The target was a bacterial MmcQ-like protein, possibly a single domain of a longer chain. Its binding site was mostly helical, formed by the C-terminal stretch and a short patch near the N-terminus. The binder was a nanobody (VHH). All structures and outcomes described here were predicted by a model, and none was measured.

Target sequence: MDFQQLRRYCLAKPGAIEDFPFGDDTHVIKVGGKMFALLTEKEQIPHISLKGEPEFSELLRAQYDAVKPGYHLNKRHWNTAEMDGSLPEEEVKGWIDLSYQLVVKGLKKAVRDELLM

Starting nanobody: QVQLQESGGGLVQAGGSLRLSCTASGRTSSIFVMGWFRQAPGKDREFVAAIYIGLDITDNAGSVKGRFTISRDNAKNTVYLQMNSLKPEDTAVYYCAARLLVYDAASPNSNYWGQGTQVTVSS

Folding the sequences together gives this model.
Amino acid sequence: MDFQQLRRYCLAKPGAIEDFPFGDDTHVIKVGGKMFALLTEKEQIPHISLKGEPEFSELLRAQYDAVKPGYHLNKRHWNTAEMDGSLPEEEVKGWIDLSYQLVVKGLKKAVRDELLM
Amino acid sequence: QVQLQESGGGLVQAGGSLRLSCTASGRTSSIFVMGWFRQAPGKDREFVAAIYIGLDITDNAGSVKGRFTISRDNAKNTVYLQMNSLKPEDTAVYYCAARLLVYDAASPNSNYWGQGTQVTVSS
Repeated sequence: MDFQQLRRYCLAKPGAIEDFPFGDDTHVIKVGGKMFALLTEKEQIPHISLKGEPEFSELLRAQYDAVKPGYHLNKRHWNTAEMDGSLPEEEVKGWIDLSYQLVVKGLKKAVRDELLM
Repeated sequence: QVQLQESGGGLVQAGGSLRLSCTASGRTSSIFVMGWFRQAPGKDREFVAAIYIGLDITDNAGSVKGRFTISRDNAKNTVYLQMNSLKPEDTAVYYCAARLLVYDAASPNSNYWGQGTQVTVSS
């Protein structure tokens, strides 16, 4: 997936919005005011940071060289994937879905119920 | 796409109980949340309860808190609304709704709706 494909996939999630709290080159994708994806691009290579359960995040880092701890984020829950062509596209989509769902699980009820509409 | 079929509506005395069912068919693996809305004559459709698939989370509107319980049969793509301590003001058409997690260019941001089932609570 290229940068725009990743960005569109994230923004298609119910209630997803884009924000730029760190400048125009860092795309923060939120649901209910909470980040579930952070997208950057360096030398035309996309990087996506995603939330996961700690054990699953460790498994991905062991499985894929292109997956590293999210050092600038809570590294127990956050990984950064370098989209260098080595990562299976359908698995990356699944990781985005899991990040989104984990963040929704942490939302307050009133915010979460707005997502149904 | 997804089809939703409600059942279990009817006439019940105040203080009684009723259980609604909603079965999903079609592309059900993408369902993110299922829930219930209701609409009384002359009023806007209002949220009743939701269950977030795979998250083990349920939410209820304040007006039905402690009286209504949403639950799911994981094996059957079916959600239930158990309605206890029913009041005449619970009289409405009850609609099942579902939203997908997957982008659909033909129906972006659209909820899928059932046809509705009538619940009438008599004094």

Residues were numbered sequentially along each chain, without an antibody numbering scheme. Each variant was made from, and compared with, the current lead, initially the starting nanobody. Mutations always refer to the binder.

## Variant 1: A50Y/Y52V

A50Y/Y52V underperformed by a wide margin in silico. In CDR2, A50 had made no stable contact, while Y52 had rested against target R112 and hydrogen-bonded to its backbone. The variant could not be placed reliably on the target. Removing one ring and adding another nearby may each have disturbed the fit.

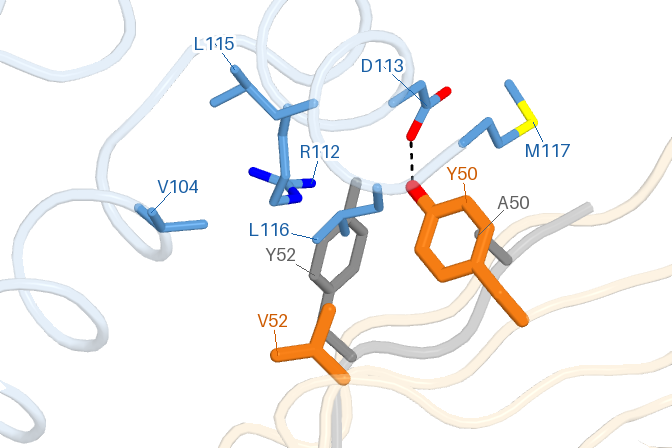
Y52V and A50Y near target V104, R112 and L116, with old side chains in gray, new ones in orange and target residues in blue. In every panel, a dashed line is a polar contact in that particular model; some don't hold up in repeat predictions, and the text doesn't count them.

## Variant 2: I57G/L101V

I57G/L101V was far less likely to bind, by the model. I57 in CDR2 had lain against target K105 and R112. L101 in CDR3 had touched target K13, D97, Y100 and Q101, with a backbone hydrogen bond to K13. Both mutations removed nonpolar surface, which may explain why no dependable binding mode emerged.

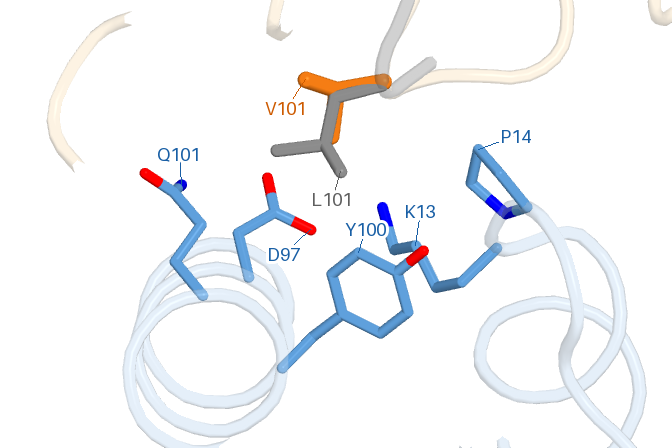
L101V, overlaid on the earlier pose, with target K13, D97, Y100 and Q101.

## Variant 3: R99F/L101H

The CDR3 pair R99F/L101H was predicted to be very harmful. R99 had contacted target P14, close to the patch covered by binder L101. Rigid rings replaced two more flexible side chains and possibly fitted poorly, but the pose was too uncertain to show how.

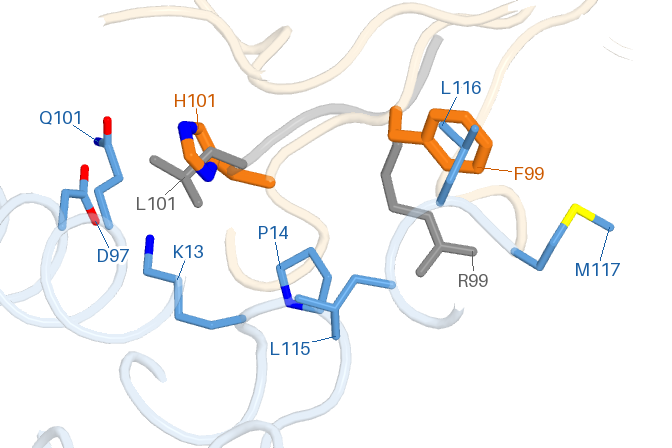
L101H and R99F, superimposed on the earlier pose, near target K13, P14, D97 and Q101.

## Variant 4: T58P

T58P alone was far inferior by the score. T58 had no persistent target contact, so lost contacts did not explain the unresolved pose. Proline restricts the backbone and lacks an amide hydrogen, and it may have distorted the CDR2 strand carrying I57 and D59.

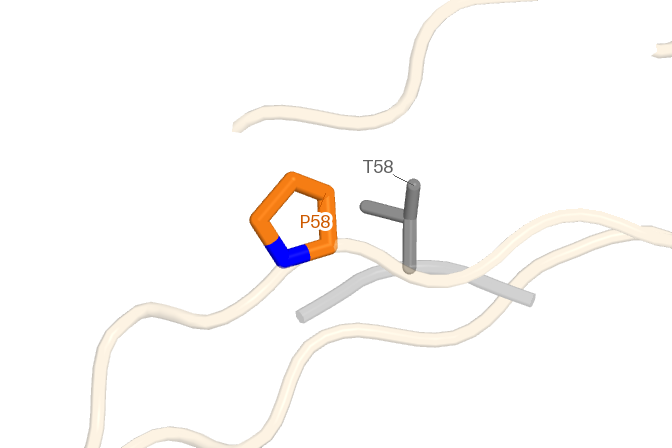
T58P, with no target residue close enough to be drawn.

## Variant 5: V33F/Y52D/L55N/N111I

V33F/Y52D/L55N/N111I was predicted to bind much more weakly. V33 in CDR1 had grazed target L116, L55 in CDR2 had leaned on target Q101 and K105, and N111 in CDR3 had no lasting contact. No convincing complex formed. Small polar groups at 52 and 55 plausibly gave up useful packing, though no mutation was isolated.

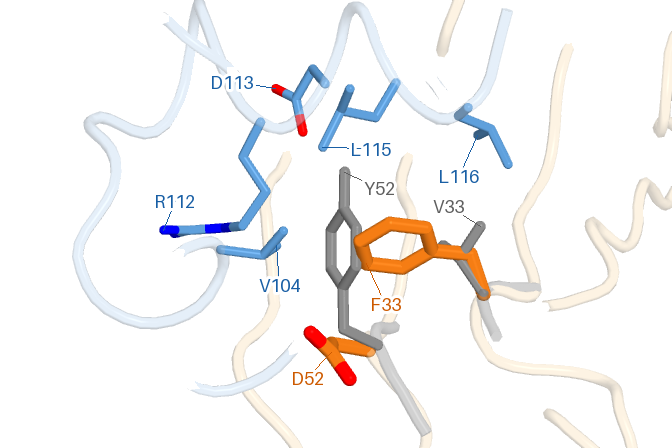
Y52D and V33F, laid onto the earlier pose, with target V104, R112 and L116.

## Variant 6: Y52A/I57Y/D59R/L100V

Y52A/I57Y/D59R/L100V fell far behind the current lead in silico. D59 in CDR2 had touched target K109 and D113 and formed a salt bridge with target R112, whereas L100 in CDR3 only brushed target P14. The new pose was unreliable. Reversing the charge beside R112 while altering its other partners, Y52 and I57, was a likely cause.

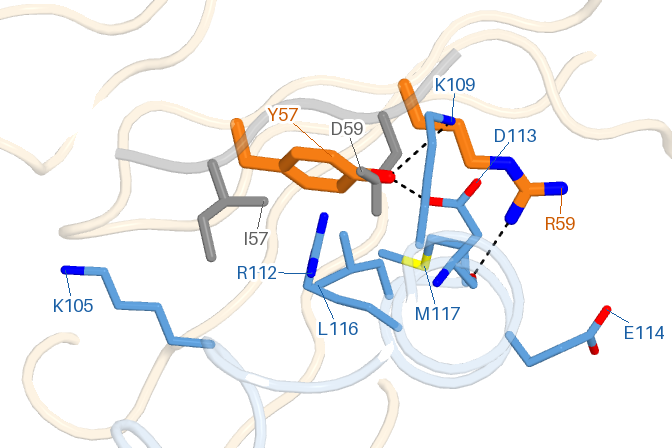
D59R and I57Y near target K105, K109, R112 and D113.

## Variant 7: Y52F/L55N/I57L/R99F

By the model, Y52F/L55N/I57L/R99F was much less likely to bind. The mutations changed three CDR2 side chains along target Q101, K105 and R112, plus the CDR3 contact with target P14. Without a trustworthy pose, the loss could not be assigned to any one of them.

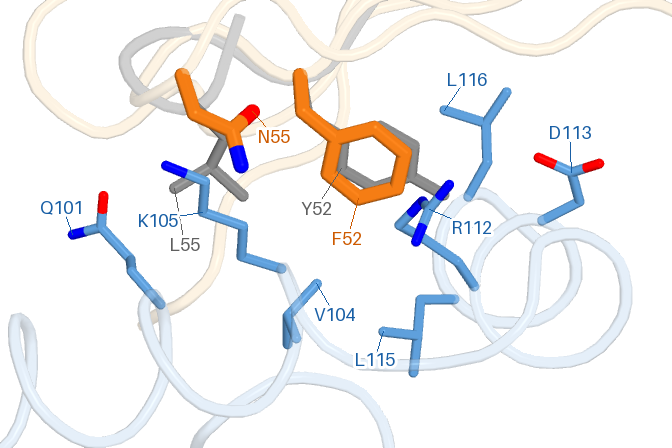
Y52F and L55N, overlaid on the earlier pose, with target Q101, V104, K105 and R112.

## Variant 8: V33M/T58H/D59Q/L101Q

V33M/T58H/D59Q/L101Q proved greatly inferior by the score, and its placement was uncertain. V33 and T58 had made little or no contact. The more probable causes were D59Q, which removed the charge paired with target R112, and L101Q, which put a polar amide where leucine had met target Y100.

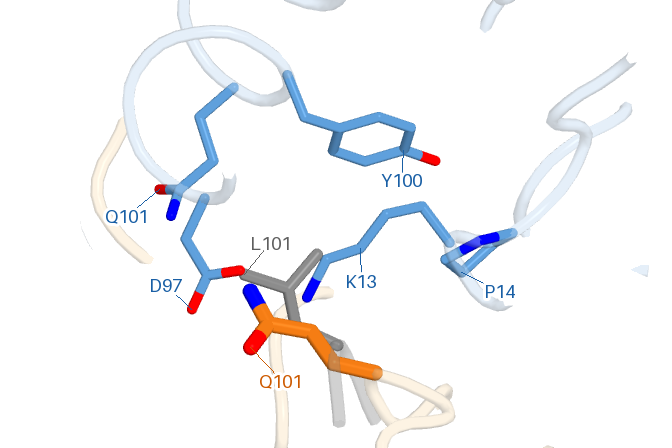
L101Q, superimposed on the earlier pose, among target K13, D97, Y100 and Q101.

## Variant 9: Y52F/N111Q

Y52F/N111Q outperformed the starting nanobody in silico and became the current lead. F52 lost the hydrogen bond to target R112 but kept its ring against that residue and also met target V104, so the hydroxyl appeared dispensable. Q111, one methylene longer than asparagine, reached the backbone of target L116 and M117 and hydrogen-bonded to both. Elsewhere, binder F32 gained contact with target L115, and binder N60 formed a backbone hydrogen bond to target K109. The gain could not be divided between the two mutations.

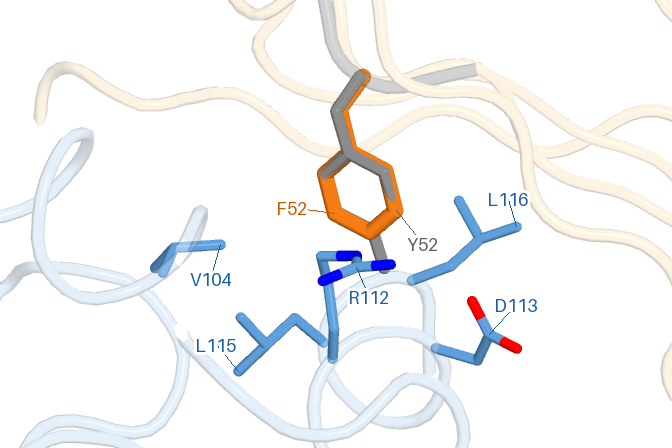
Y52F with target V104, R112, L115 and L116.

## Variant 10: G35A/V102F

G35A/V102F was predicted to be strongly harmful. G35 in CDR1 had skimmed target L116, and V102 in CDR3 lay at the fringe of target K13 and D97. The model found no clear pose. Both mutations added bulk, so crowding was possible, although the slight earlier contacts explained little.

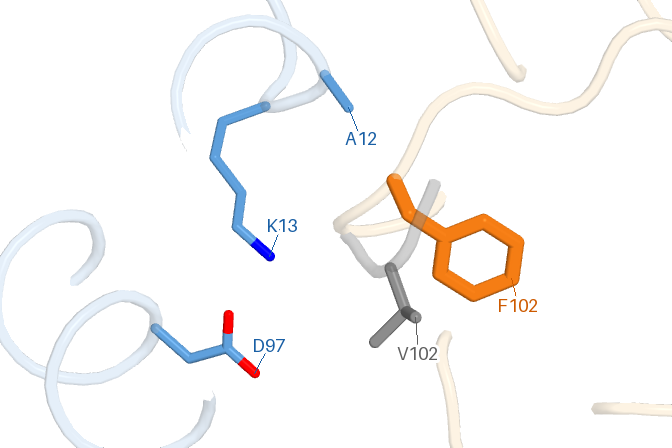
V102F near target A12, K13 and D97.

## Variant 11: L100D

L100D was predicted to bind more weakly than the current lead. Leucine and aspartate both made only glancing contact with target P14, so the contacts did not account for the decline. The added charge may have affected the conformation of CDR3.

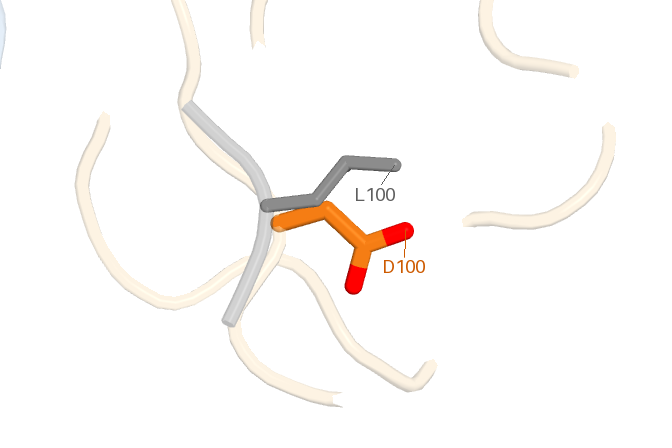
L100D, with no target residue near enough to be shown.

## Variant 12: Q111E

Q111E underperformed in silico. The hydrogen bonds to the backbone of target L116 and M117 disappeared, leaving only marginal contact with M117. Glutamate matches glutamine in size but cannot donate a hydrogen bond to a carbonyl, which suggested that the amide mattered. Repulsion from the target's terminal carboxylate may also have contributed.

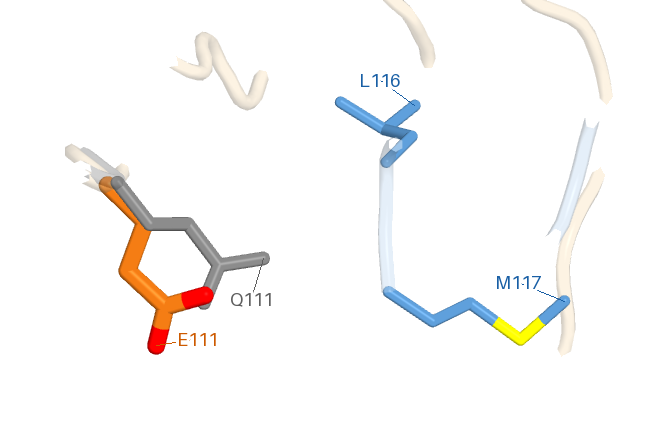
Q111E beside target L116 and M117.

## Variant 13: F32K/G35S/L55V/A97M

F32K/G35S/L55V/A97M was far less likely to bind, by the model, and had no well-defined pose. F32 in CDR1 had covered target Y100, V104 and L115, and A97 in CDR3 had touched target L116. A charge on that hydrophobic patch was a plausible cause, as were added bulk at 35 and 97 and the shorter side chain at 55.

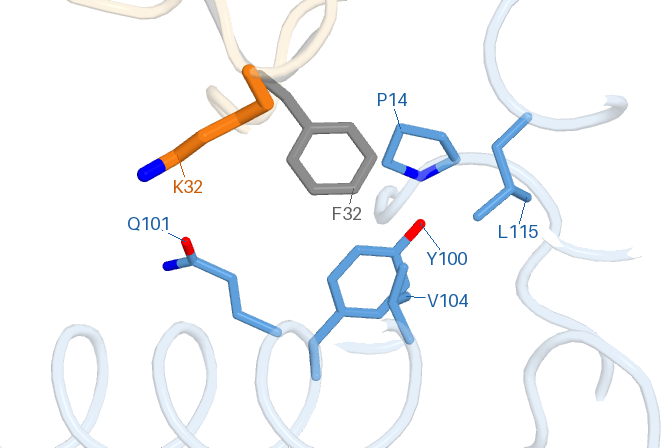
F32K, laid onto the earlier pose, with target Y100, V104 and L115.

## Variant 14: Y103P

Y103P was superior by the score and was carried forward as the current lead. In the preceding lead, Y103 in CDR3 had only grazed target A12, whereas P103 sat against it. The compact ring may have fitted more closely or steadied the loop. The gain came despite binder L55 losing its contact with target K105.

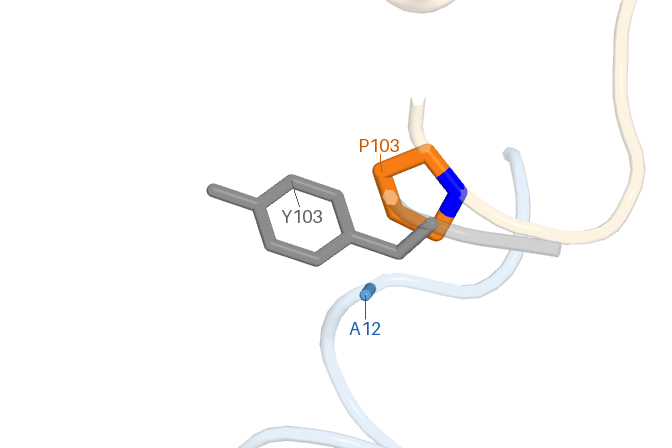
Y103P next to target A12.

## Variant 15: R99K/S107T/P108G/N109R

R99K/S107T/P108G/N109R was predicted to bind more tightly, and all four CDR3 mutations entered the current lead. R99 had by then touched target P14 and hydrogen-bonded to the backbone of target L115 and M117. K99 kept the P14 contact and the M117 bond, lost the L115 bond and added packing against L116. Binder positions 107 to 109 made no stable target contact before or after, but could have reshaped the loop, so lysine could not be credited alone.

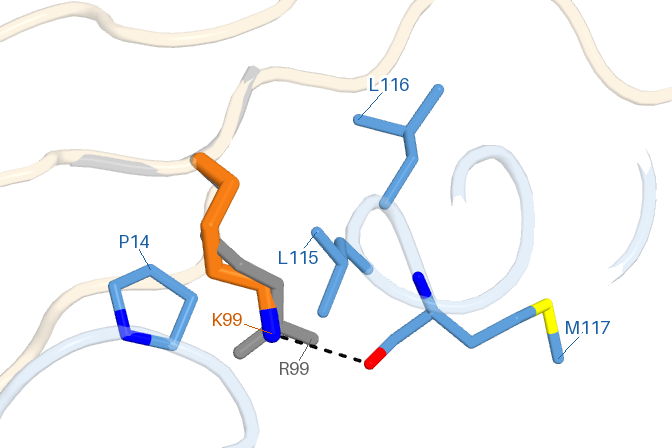
R99K with target P14, L115, L116 and M117.

## Variant 16: G35L/I57Y/L100K/L101I

G35L/I57Y/L100K/L101I underperformed severely in silico and could not be positioned with confidence. It added bulk near target L116 and against target K105 and R112, and introduced a charge near target P14. Isoleucine at 101 stayed nonpolar, but its earlier branching may have suited the surface around target Y100 less well. The effects were not separable.

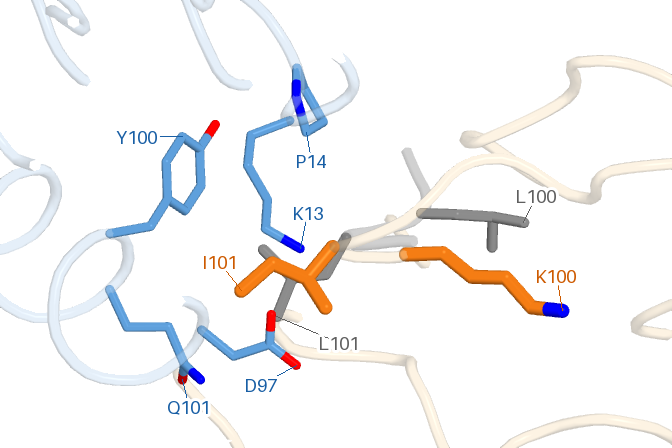
L101I and L100K near target K13, P14, D97 and Y100.

## Variant 17: I57V/D59T

I57V/D59T was predicted to bind far more weakly. V57 lost target K105 and scarcely reached R112. T59 hydrogen-bonded to target K109 and D113 and removed the like-charge pairing with D113, but forfeited the salt bridge to R112. Contacts also shifted elsewhere: binder F32 gained target P14, target L116 exchanged binder F37 and A97 for F47 and A50, and F47 left D113. The loosened hold on R112 probably outweighed the new hydrogen bonds.

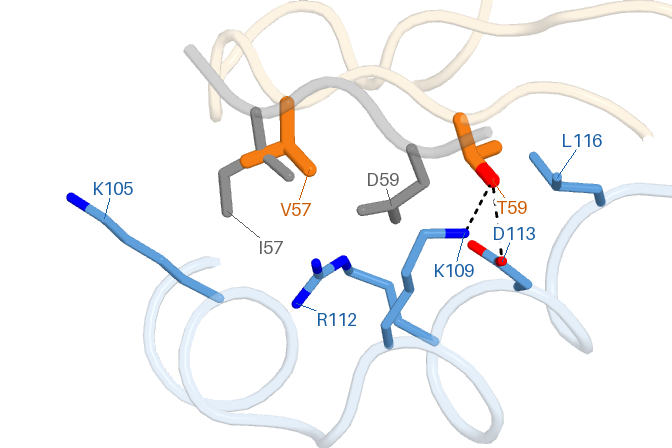
D59T and I57V with target K105, K109, R112 and D113.

## Variant 18: F32G

The single mutation F32G was predicted to be highly harmful. It removed the ring covering target Y100, V104 and L115, and no reliable pose remained. Together with the F32K-containing variant, this pointed to F32 as a hydrophobic anchor, although glycine may also have loosened CDR1.

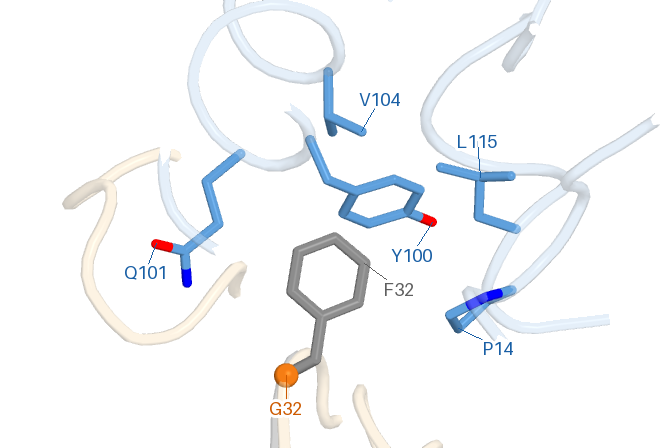
F32G facing target Y100, V104 and L115.

## Variant 19: L55F/I57Y

L55F/I57Y was far inferior by the score. F55 exchanged leucine's contact with target Q101 for V104, K105 and R112, while Y57 kept K105 but lost R112. Binder F32 also gained target P14. Two neighboring rings may have crowded the helix surface, and their broader contact brought no predicted benefit.

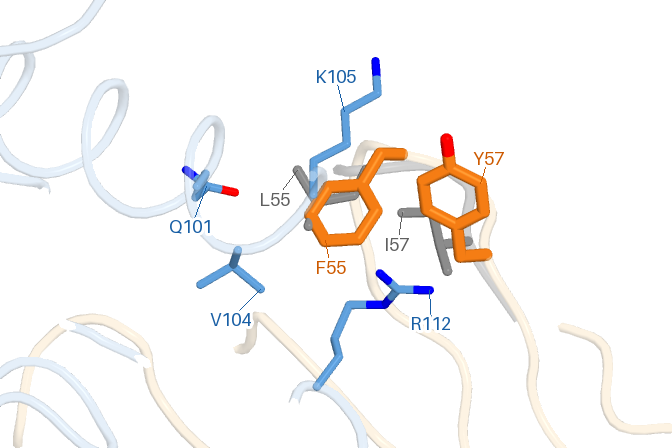
L55F and I57Y with target Q101, V104, K105 and R112.

## Final design and the target's preferences

The best design was variant 15, which carried Y52F/R99K/Y103P/S107T/P108G/N109R/N111Q. It far outperformed the starting nanobody in silico, and its interface was predicted with confidence.

Final nanobody: QVQLQESGGGLVQAGGSLRLSCTASGRTSSIFVMGWFRQAPGKDREFVAAIFIGLDITDNAGSVKGRFTISRDNAKNTVYLQMNSLKPEDTAVYYCAAKLLVPDAATGRSQYWGQGTQVTVSS

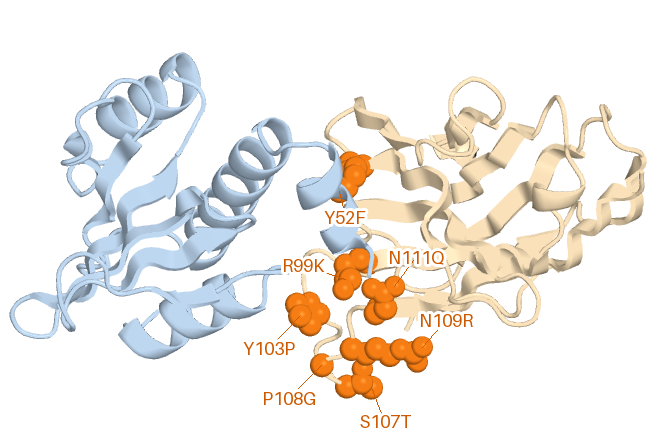
The whole final complex, with the target in pale blue, the binder in pale orange and side chains differing from the start as orange spheres.

The predictions favored a nonpolar center, with binder F32 over target Y100, V104 and L115, and the leucine at binder 101 against target K13, D97, Y100 and Q101. Target R112 was best held by an aromatic ring at 52, isoleucine at 57 and an acidic side chain at 59, with L55 nearby on target Q101. Apart from F32, these preferences rested on combined mutations.

Around target L116 and M117, the favored design supplied nonpolar contacts from V33, A97 and framework F37, together with side chains able to donate hydrogen bonds to the backbone, K99 and Q111. Framework F47 met target D113, and a compact proline at 103 suited target A12.

The model disfavored losing the ring at 32, proline at 58, and acidic residues at 100 or 111. Less certainly, since other mutations accompanied them, it also disfavored enlarging G35, putting tyrosine at 57, and replacing D59 or L101.